# Reading side-chain substitutions in a minibinder for a SpoOB domain protein

The target, a SpoOB alpha-helical domain-containing protein from Bacillaceae: MEPKQISINEVLRHTMHDFLNNLHLIQMNIDMGRHEEAKNLIRTYSQKCTQFFDVNNIGLYNTNEWIQTFSMAYNKVSLEVQTTLLKRGAERYDSPLQEYLKRFIDTMYPLLKGYQEQILSVHLYSHDVLEVQVELVGEWTSYTWIDESFTDLFRVEKEMNTESRIKFKLIATERLE

The starting design, a 71-residue minibinder: MIEKLEELKEVLEEEDQEFADELQEIIDFAESILESVKDEDLREELEEYFPIAINVLVENVLPWAEKYAKQ

The two are predicted to dock like this:
Amino acid sequence: MEPKQISINEVLRHTMHDFLNNLHLIQMNIDMGRHEEAKNLIRTYSQKCTQFFDVNNIGLYNTNEWIQTFSMAYNKVSLEVQTTLLKRGAERYDSPLQEYLKRFIDTMYPLLKGYQEQILSVHLYSHDVLEVQVELVGEWTSYTWIDESFTDLFRVEKEMNTESRIKFKLIATERLE
Amino acid sequence: MIEKLEELKEVLEEEDQEFADELQEIIDFAESILESVKDEDLREELEEYFPIAINVLVENVLPWAEKYAKQ
Repeated sequence: MEPKQISINEVLRHTMHDFLNNLHLIQMNIDMGRHEEAKNLIRTYSQKCTQFFDVNNIGLYNTNEWIQTFSMAYNKVSLEVQTTLLKRGAERYDSPLQEYLKRFIDTMYPLLKGYQEQILSVHLYSHDVLEVQVELVGEWTSYTWIDESFTDLFRVEKEMNTESRIKFKLIATERLE
Repeated sequence: MIEKLEELKEVLEEEDQEFADELQEIIDFAESILESVKDEDLREELEEYFPIAINVLVENVLPWAEKYAKQ
């Protein structure tokens, strides 16, 4: 199944509806007297908000927009993002990174089995170089590594490719300054 | 944060009143939750979360709204 094209109005409504859903879940737990559960939800939502700003602070604005709209385009896959920001200045890697991640998931999406939970995990580790750890966990028909170099800016370290787990790392070829 | 939210509301009111009204209703709901909470630790968690969540919403939306204001 092909991912959908997304309009700007859809992005707006999605972001607003996500916030509203979060508020409803918080209120539900408060109403049920589940105050510790409500606090845990709030902390989880706050961490996701901080992550939004951290990705932009690395300089990955196009990638961040792709992250924020991911669930609208790929509704069978849950995206989890972790960000470790030690250095800024990764702007030159933004579009190549977004393009690679999009190509990866576009390749995998038609191979996914039914309604199995598929979780894409992305760790943006911005230190002396930009390193991006990618892991997909779920169930699919066999996958052949995408064998394209979009740019000289990244090298790909292939770590795992099974029918339930794919793991690889994108490593920027130049240091951040 | 409050200034960016007001800026966004003004642009939306010029271009799409329905979105501006919906945004205001969501904010009003968030404020009503905060006003009704009696647990002090929970209120503090909410007082930390709501502004940063609103700022994320603004940052996702404001560039789009500014494009419409220019056209």

The site is a helical surface, met by the binder's second and third helices. It includes the nonpolar target residues Met16, Phe19, Leu23, Ile42, Phe52 and Phe53, and the polar Asn9, Arg13, Gln27 and Arg43. Below, residues belong to the binder unless marked as the target's.

All structures and outcomes are computed rather than measured, with each effect judged by comparing modelled interfaces. Each design is built on the best design so far and compared with it.

## Phe29Gln + Ile52Phe

Phe29 in helix 2 lies against target Leu20, Leu23 and His24, while Ile52 in helix 3 touches target Cys49. What happens when the first loses a ring and the second gains one?

Prediction: The pair is expected to help and is carried forward. Gln29 keeps those neighbours and hydrogen-bonds to target Gln27, as Ser32 and Ser36 now do. Phe52 extends to target Thr50 and Phe53. Either the polar bonds or the broader packing could be responsible.

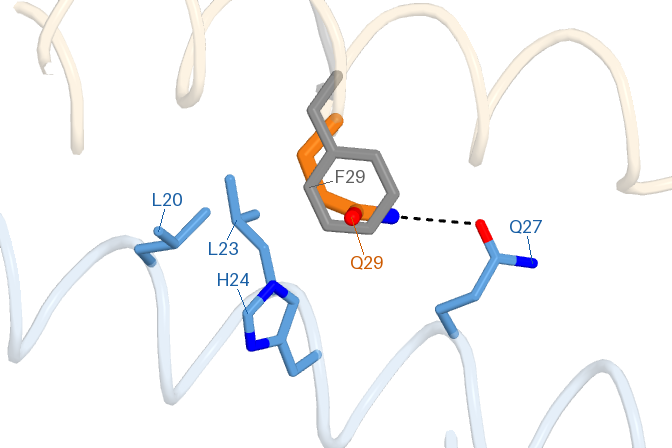
Phe29Gln, with the old side chain gray, the new one orange, and target Leu20, Leu23, His24 and Gln27 blue. Only one of the repeated predictions is pictured each time, with dashes for its possible hydrogen bonds; the description keeps to bonds found in a majority of the models.

## Leu12Gln + Val61Ser

Leu12 in helix 1 has no stable target contact, and Val61 in helix 3 rests on target Leu12. What if both turn polar?

Prediction: Predicted binding is about the same, and the pair is not kept. Gln12 grazes target Asn9, and Ser61 grazes target Leu12. A new salt bridge from Asp16 to target Arg13 may offset lost packing.

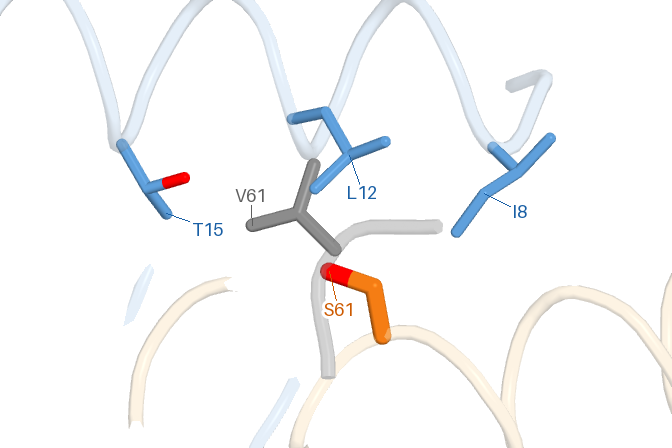
Val61Ser beside target Ile8, Leu12 and Thr15.

## Tyr49Ile + Ala65Ile

In helix 3, Tyr49 sits among target Ile26, Ile42, Tyr45 and Ser46, while Ala65 has no regular target partner. How does isoleucine fare at both?

Prediction: The design underperforms badly in silico, with no reliable placement on the target. Isoleucine may be too short to replace the ring, though position 65 could contribute.

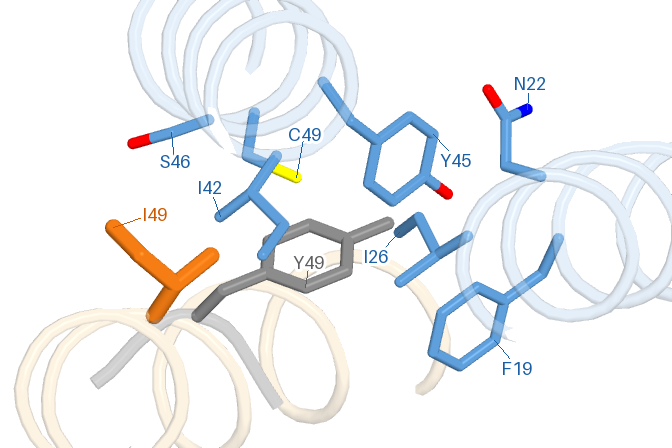
Tyr49Ile among target Ile26, Ile42, Tyr45 and Ser46.

## Ile26Ala + Val56Leu

Ile26 in helix 2 covers target Met16, Phe19 and Leu20. Val56 in helix 3 meets target Cys49, Phe52 and Phe53. What comes of shrinking the first and enlarging the second?

Prediction: Predicted binding is weaker. Ala26 reaches only target Phe19, which Ile54 stops touching, whereas Leu56 keeps valine's partners. Lost nonpolar coverage at position 26 is the likelier cause.

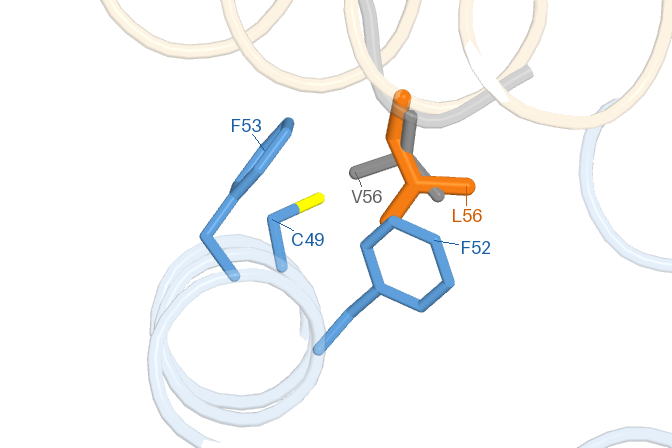
Val56Leu against target Cys49, Phe52 and Phe53.

## Leu46Ile + Phe52Trp + Trp64Glu

Along helix 3, Leu46 touches target Ile42, Phe52 spans target Cys49, Thr50 and Phe53, and Trp64 meets target Val11, Glu65 and Thr69. What do an isomer, a larger ring and an acid do here?

Prediction: Little change is expected, and the best design so far stands. Ile46 keeps its partner, Trp52 retains only target Cys49, and Glu64 just brushes target Ile8. An added salt bridge between Asp16 and target Arg13 might compensate.

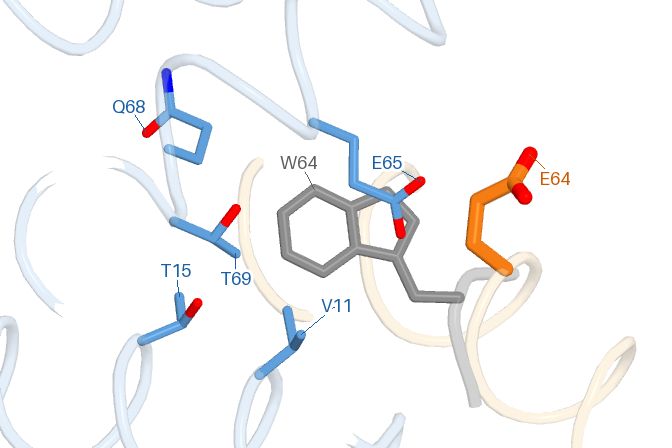
Trp64Glu near target Val11, Glu65 and Thr69.

## Phe19Leu + Ala53Leu + Val56Trp

Phe19 in helix 2 contacts target Asn9, Leu12, Arg13 and Met16. Ala53 faces target Phe19, and Val56 meets target Cys49, Phe52 and Phe53. What if bulk shifts from position 19 to these helix 3 positions?

Prediction: This is expected to hurt greatly, and no dependable complex emerges. Two enlarged side chains a turn apart may crowd the interface.

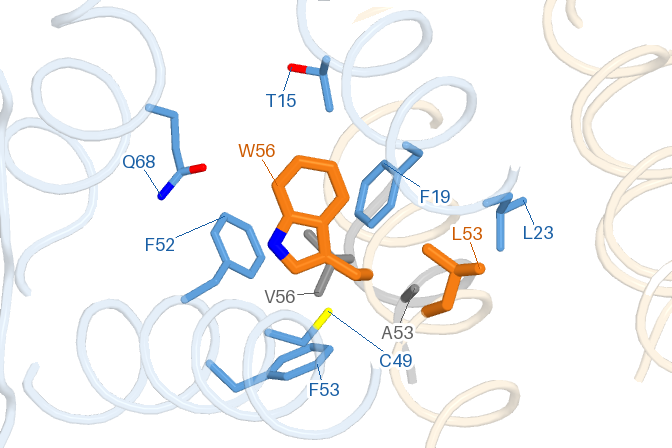
Val56Trp + Ala53Leu with target Phe19, Cys49, Phe52 and Phe53.

## Tyr49Asp + Phe52Ile

Tyr49 lies against target Ile26, Ile42, Tyr45 and Ser46, and Phe52 against target Cys49, Thr50 and Phe53. How do aspartate and isoleucine compare with these rings?

Prediction: Predicted binding is far weaker, and the binder's position is uncertain. Burying a charge beside nonpolar residues is probably costly, and reverting position 52 may remove packing too.

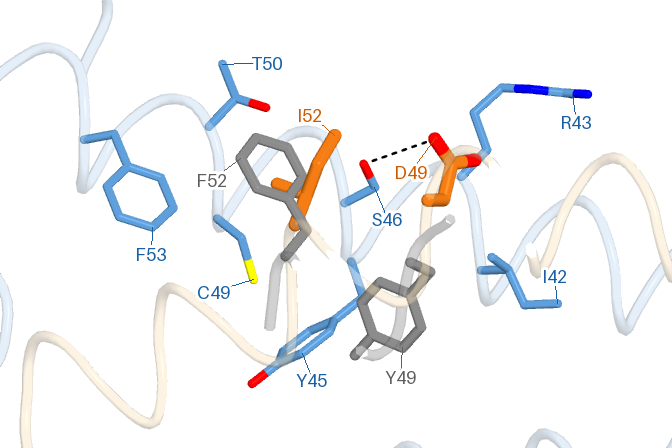
Tyr49Asp + Phe52Ile with target Ile42, Tyr45, Cys49 and Phe53.

## Leu42Arg + Leu57Tyr + Asn60Trp

In helix 3, Leu42 nestles among target Ile30, His35, Ala38 and Lys39. Leu57 covers target Thr15, Met16 and Phe19, and Asn60 touches target Phe52. What if all three grow?

Prediction: In silico, the design underperforms severely and finds no convincing fit. Arginine near target Lys39 could be repelled, or either new ring could clash.

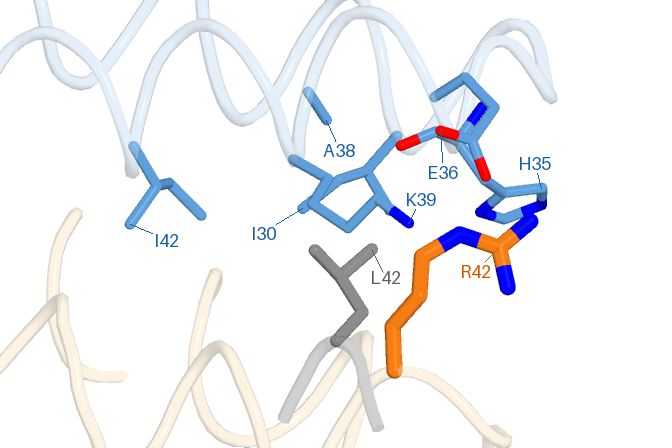
Leu42Arg among target Ile30, His35, Ala38 and Lys39.

## Asp41Tyr + Tyr49Val + Asn60Leu

Asp41 skims target Lys39, Tyr49 occupies the patch around target Ile42 and Tyr45, and Asn60 adjoins target Phe52. What do less polar side chains bring?

Prediction: They are expected to hurt sharply, leaving no trustworthy contacts to inspect. Valine plausibly lacks tyrosine's reach, although its effect is not isolated.

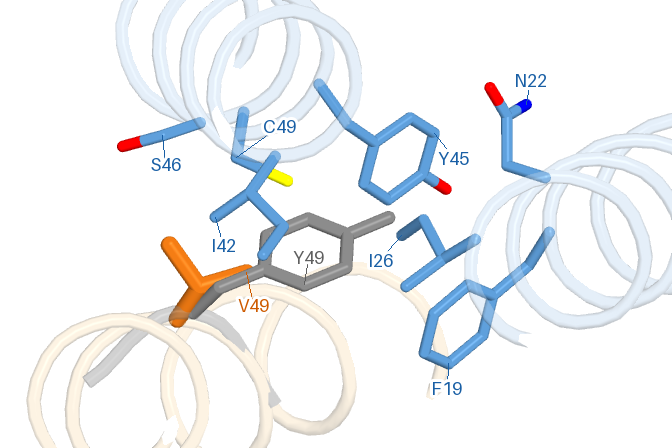
Tyr49Val beside target Ile26, Ile42, Tyr45 and Ser46.

## Ser32Val + Ile33Met + Phe52Arg

In helix 2, Ser32 hydrogen-bonds to target Gln27, and Ile33 touches target Leu23, Ile26 and Gln27. Phe52 covers target Cys49, Thr50 and Phe53. How do valine, methionine and arginine compare?

Prediction: Predicted binding is weaker. Positions 32, 33 and 36 all lose contact with target Gln27. Arg52 hydrogen-bonds to target Thr50 but leaves target Phe53. Valine's lack of a hydroxyl and the missing ring may both matter.

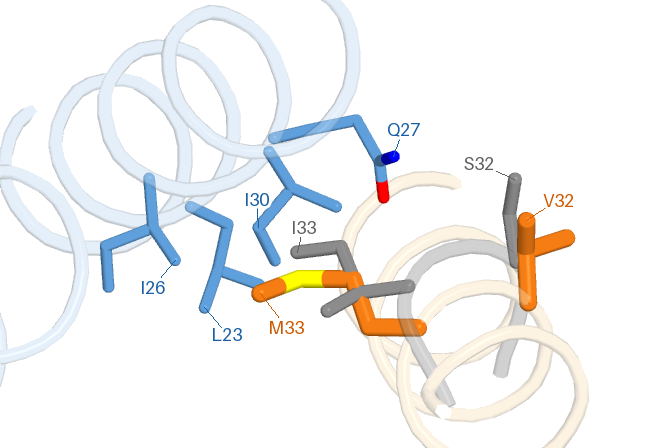
Ile33Met + Ser32Val with target Leu23, Ile26, Gln27 and Ile30.

## Tyr49Met + Phe50Leu

Tyr49 fills the space by target Ile42 and Tyr45, while Phe50 leans on target Leu23. What if both become nonaromatic but hydrophobic?

Prediction: The design underperforms by a wide margin in silico, without a well-defined binding mode. Hydrophobicity alone seems insufficient at one or both positions.

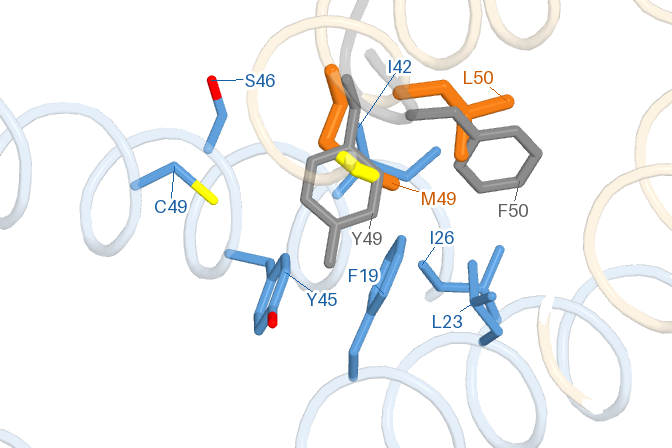
Tyr49Met + Phe50Leu with target Phe19, Leu23, Ile42 and Tyr45.

## Gln29Phe + Ala53Phe + Tyr68Arg

Gln29 hydrogen-bonds to target Gln27, Ala53 faces target Phe19, and Tyr68, late in helix 3, grazes target Ile8. What follows from two phenylalanines and an arginine?

Prediction: Predicted binding is much weaker. Phe53 adds contacts with target Thr15 and Cys49, but positions 29 and 32 lose their hydrogen bonds to target Gln27, and Arg68 finds no lasting partner. The extra contacts may reflect crowding rather than a better fit.

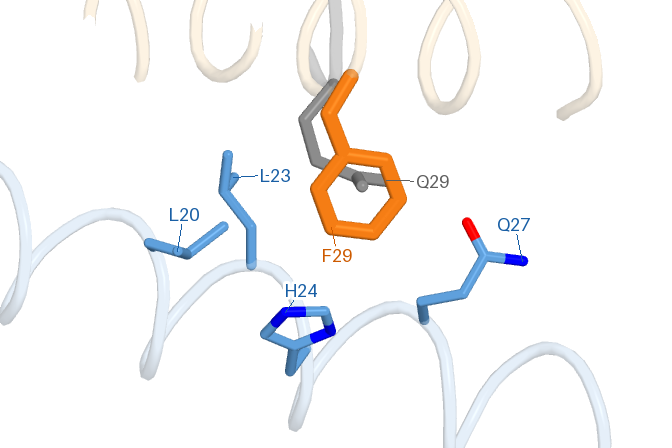
Gln29Phe beside target Leu20, Leu23, His24 and Gln27.

## Ile26His + Ile54Lys + Tyr68His

Ile26 and Ile54 converge on target Phe19 from different helices, while Tyr68 lightly touches target Ile8. What happens with more polar replacements?

Prediction: These are expected to hurt considerably, and the binder cannot be placed reliably. Histidine and lysine probably pay a price for shedding water beside the target's nonpolar ring.

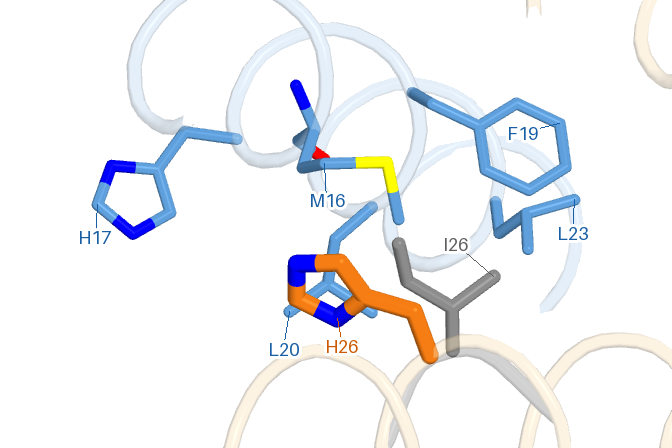
Ile26His against target Met16, Phe19 and Leu20.

## Ile33Gln + Glu45Gln + Asn60Met

Ile33 rests on target Leu23, Ile26 and Gln27, Glu45 in helix 3 forms a salt bridge with target Arg43, and Asn60 meets target Phe52. How do two glutamines and a methionine fare?

Prediction: The design underperforms in silico. Gln33 hydrogen-bonds to target Gln27 and the backbone of target Leu23, Gln45 touches target Lys39 and Ile42, and Met60 adds target Gln68. However, the salt bridge disappears, as do the bonds from Gln29, Ser32 and Ser36 to target Gln27. Those losses likely outweigh the gains.

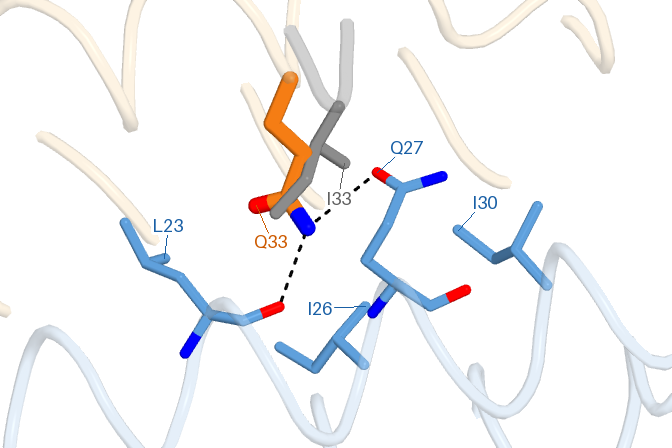
Ile33Gln with target Leu23, Ile26, Gln27 and Ile30.

## Leu46Gln + Leu57Val + Tyr68His

Leu46 contacts target Ile42, Leu57 spans target Thr15, Met16 and Phe19, and Tyr68 brushes target Ile8. What if the first turns polar and the others shrink?

Prediction: Predicted binding is far weaker, and the arrangement of the complex is unresolved. Thinner hydrophobic packing along helix 3 is a plausible cause.

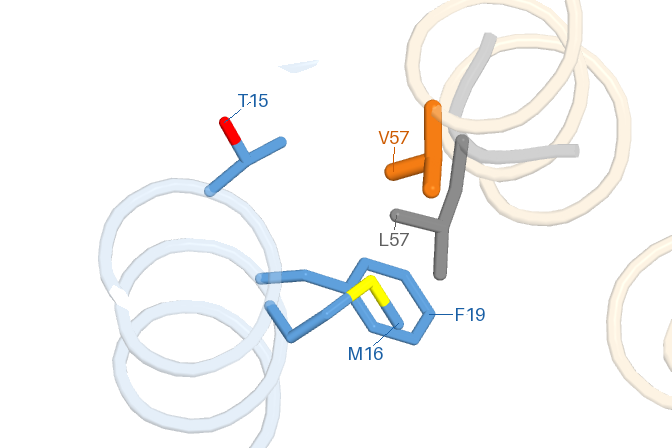
Leu57Val facing target Thr15, Met16 and Phe19.

## Glu6Lys + Ala53Phe + Ala65Phe

Neither Glu6 in helix 1 nor Ala65 consistently touches the target, while Ala53 meets target Phe19. What do a charge reversal and two added rings do?

Prediction: The combination is expected to hurt. Lys6 and Phe65 stay off the interface. Phe53 gains target Cys49, but Ile54 loses target Phe19 and Leu57 loses target Met16, suggesting that the ring displaces its neighbours.

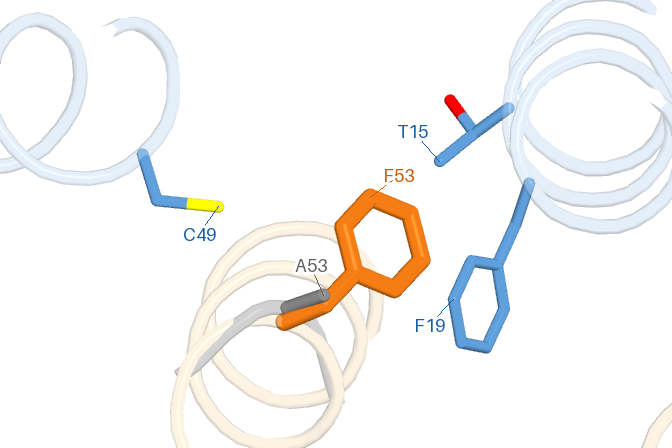
Ala53Phe among target Thr15, Phe19 and Cys49.

## Phe19Asn + Leu57Phe + Ala69Gly

Phe19 lies against target Asn9, Leu12, Arg13 and Met16, and Leu57 against target Thr15, Met16 and Phe19. Ala69, late in helix 3, has no stable target contact. What comes of asparagine, phenylalanine and glycine here?

Prediction: The design strongly outperforms the best design so far in silico, and all three substitutions are kept. Asn19 hydrogen-bonds to target Asn9 and Arg13, Phe57 retains leucine's partners, and Tyr68 settles against target Asn9 and Leu12. An amide may suit that polar patch while a ring fills the nonpolar one, but no substitution can be credited alone.

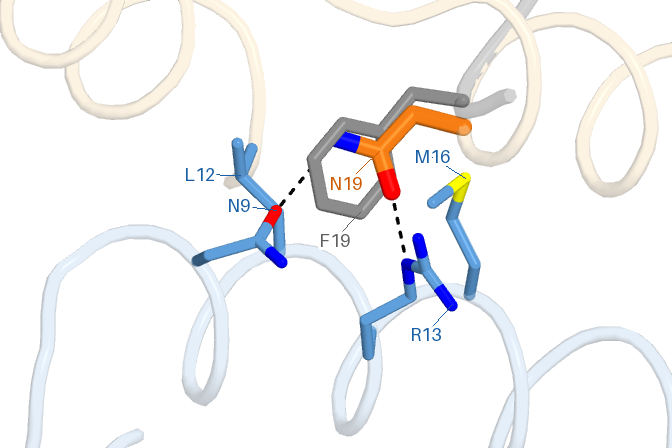
Phe19Asn with target Asn9, Leu12, Arg13 and Met16.

## Gln29Trp + Phe52Trp + Ala53Ile

Gln29 now hydrogen-bonds to target His24 and Gln27. Phe52 covers target Cys49, Thr50 and Phe53, and Ala53 faces target Phe19. What if each becomes bulkier?

Prediction: Predicted binding is much weaker, with no credible docked structure. Losing the amide and crowding position 53 are both possible causes.

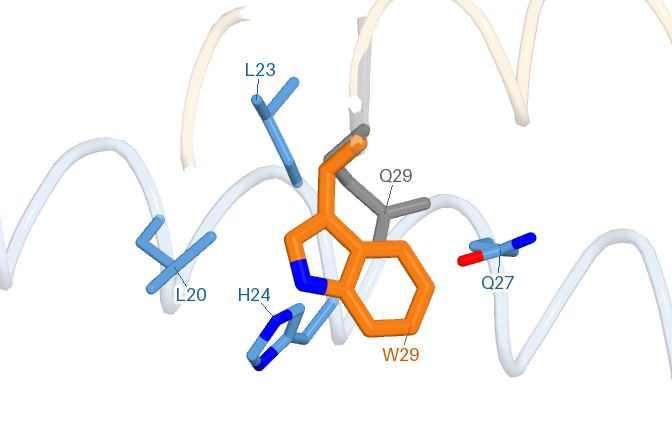
Gln29Trp beside target Leu20, Leu23, His24 and Gln27.

## What this target wants from a binder

The best design overall carries Phe19Asn + Phe29Gln + Ile52Phe + Leu57Phe + Ala69Gly, and its predicted binding is far stronger than that of the start.

Its sequence: MIEKLEELKEVLEEEDQENADELQEIIDQAESILESVKDEDLREELEEYFPFAINVFVENVLPWAEKYGKQ

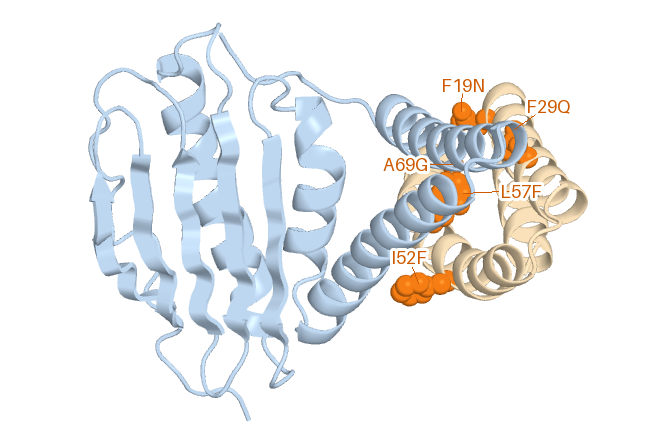
The final complex, with the target pale blue, the binder pale orange, and side chains that differ from the start as orange spheres.

Because substitutions come in groups, preferences at single positions are inferences. The predictions favor a hydrophobic centre, with Ile26, Ile54, Phe57 and a small Ala53 around target Phe19. Along helix 3, they favor Leu42 by target Ile30, Leu46 and the Tyr49 ring by target Ile42, and Phe52 and Val56 by target Cys49 and Phe53.

Around that centre, they favor polar partners: Asn19 for target Asn9 and Arg13, Glu45 for target Arg43, and Gln29, Ser32 and Ser36 for target Gln27, with nonpolar Ile33 alongside. They argue against replacing Tyr49 with a nonaromatic residue, enlarging Ala53, putting polar groups into the hydrophobic centre, and giving up the hydrogen bonds around target Gln27.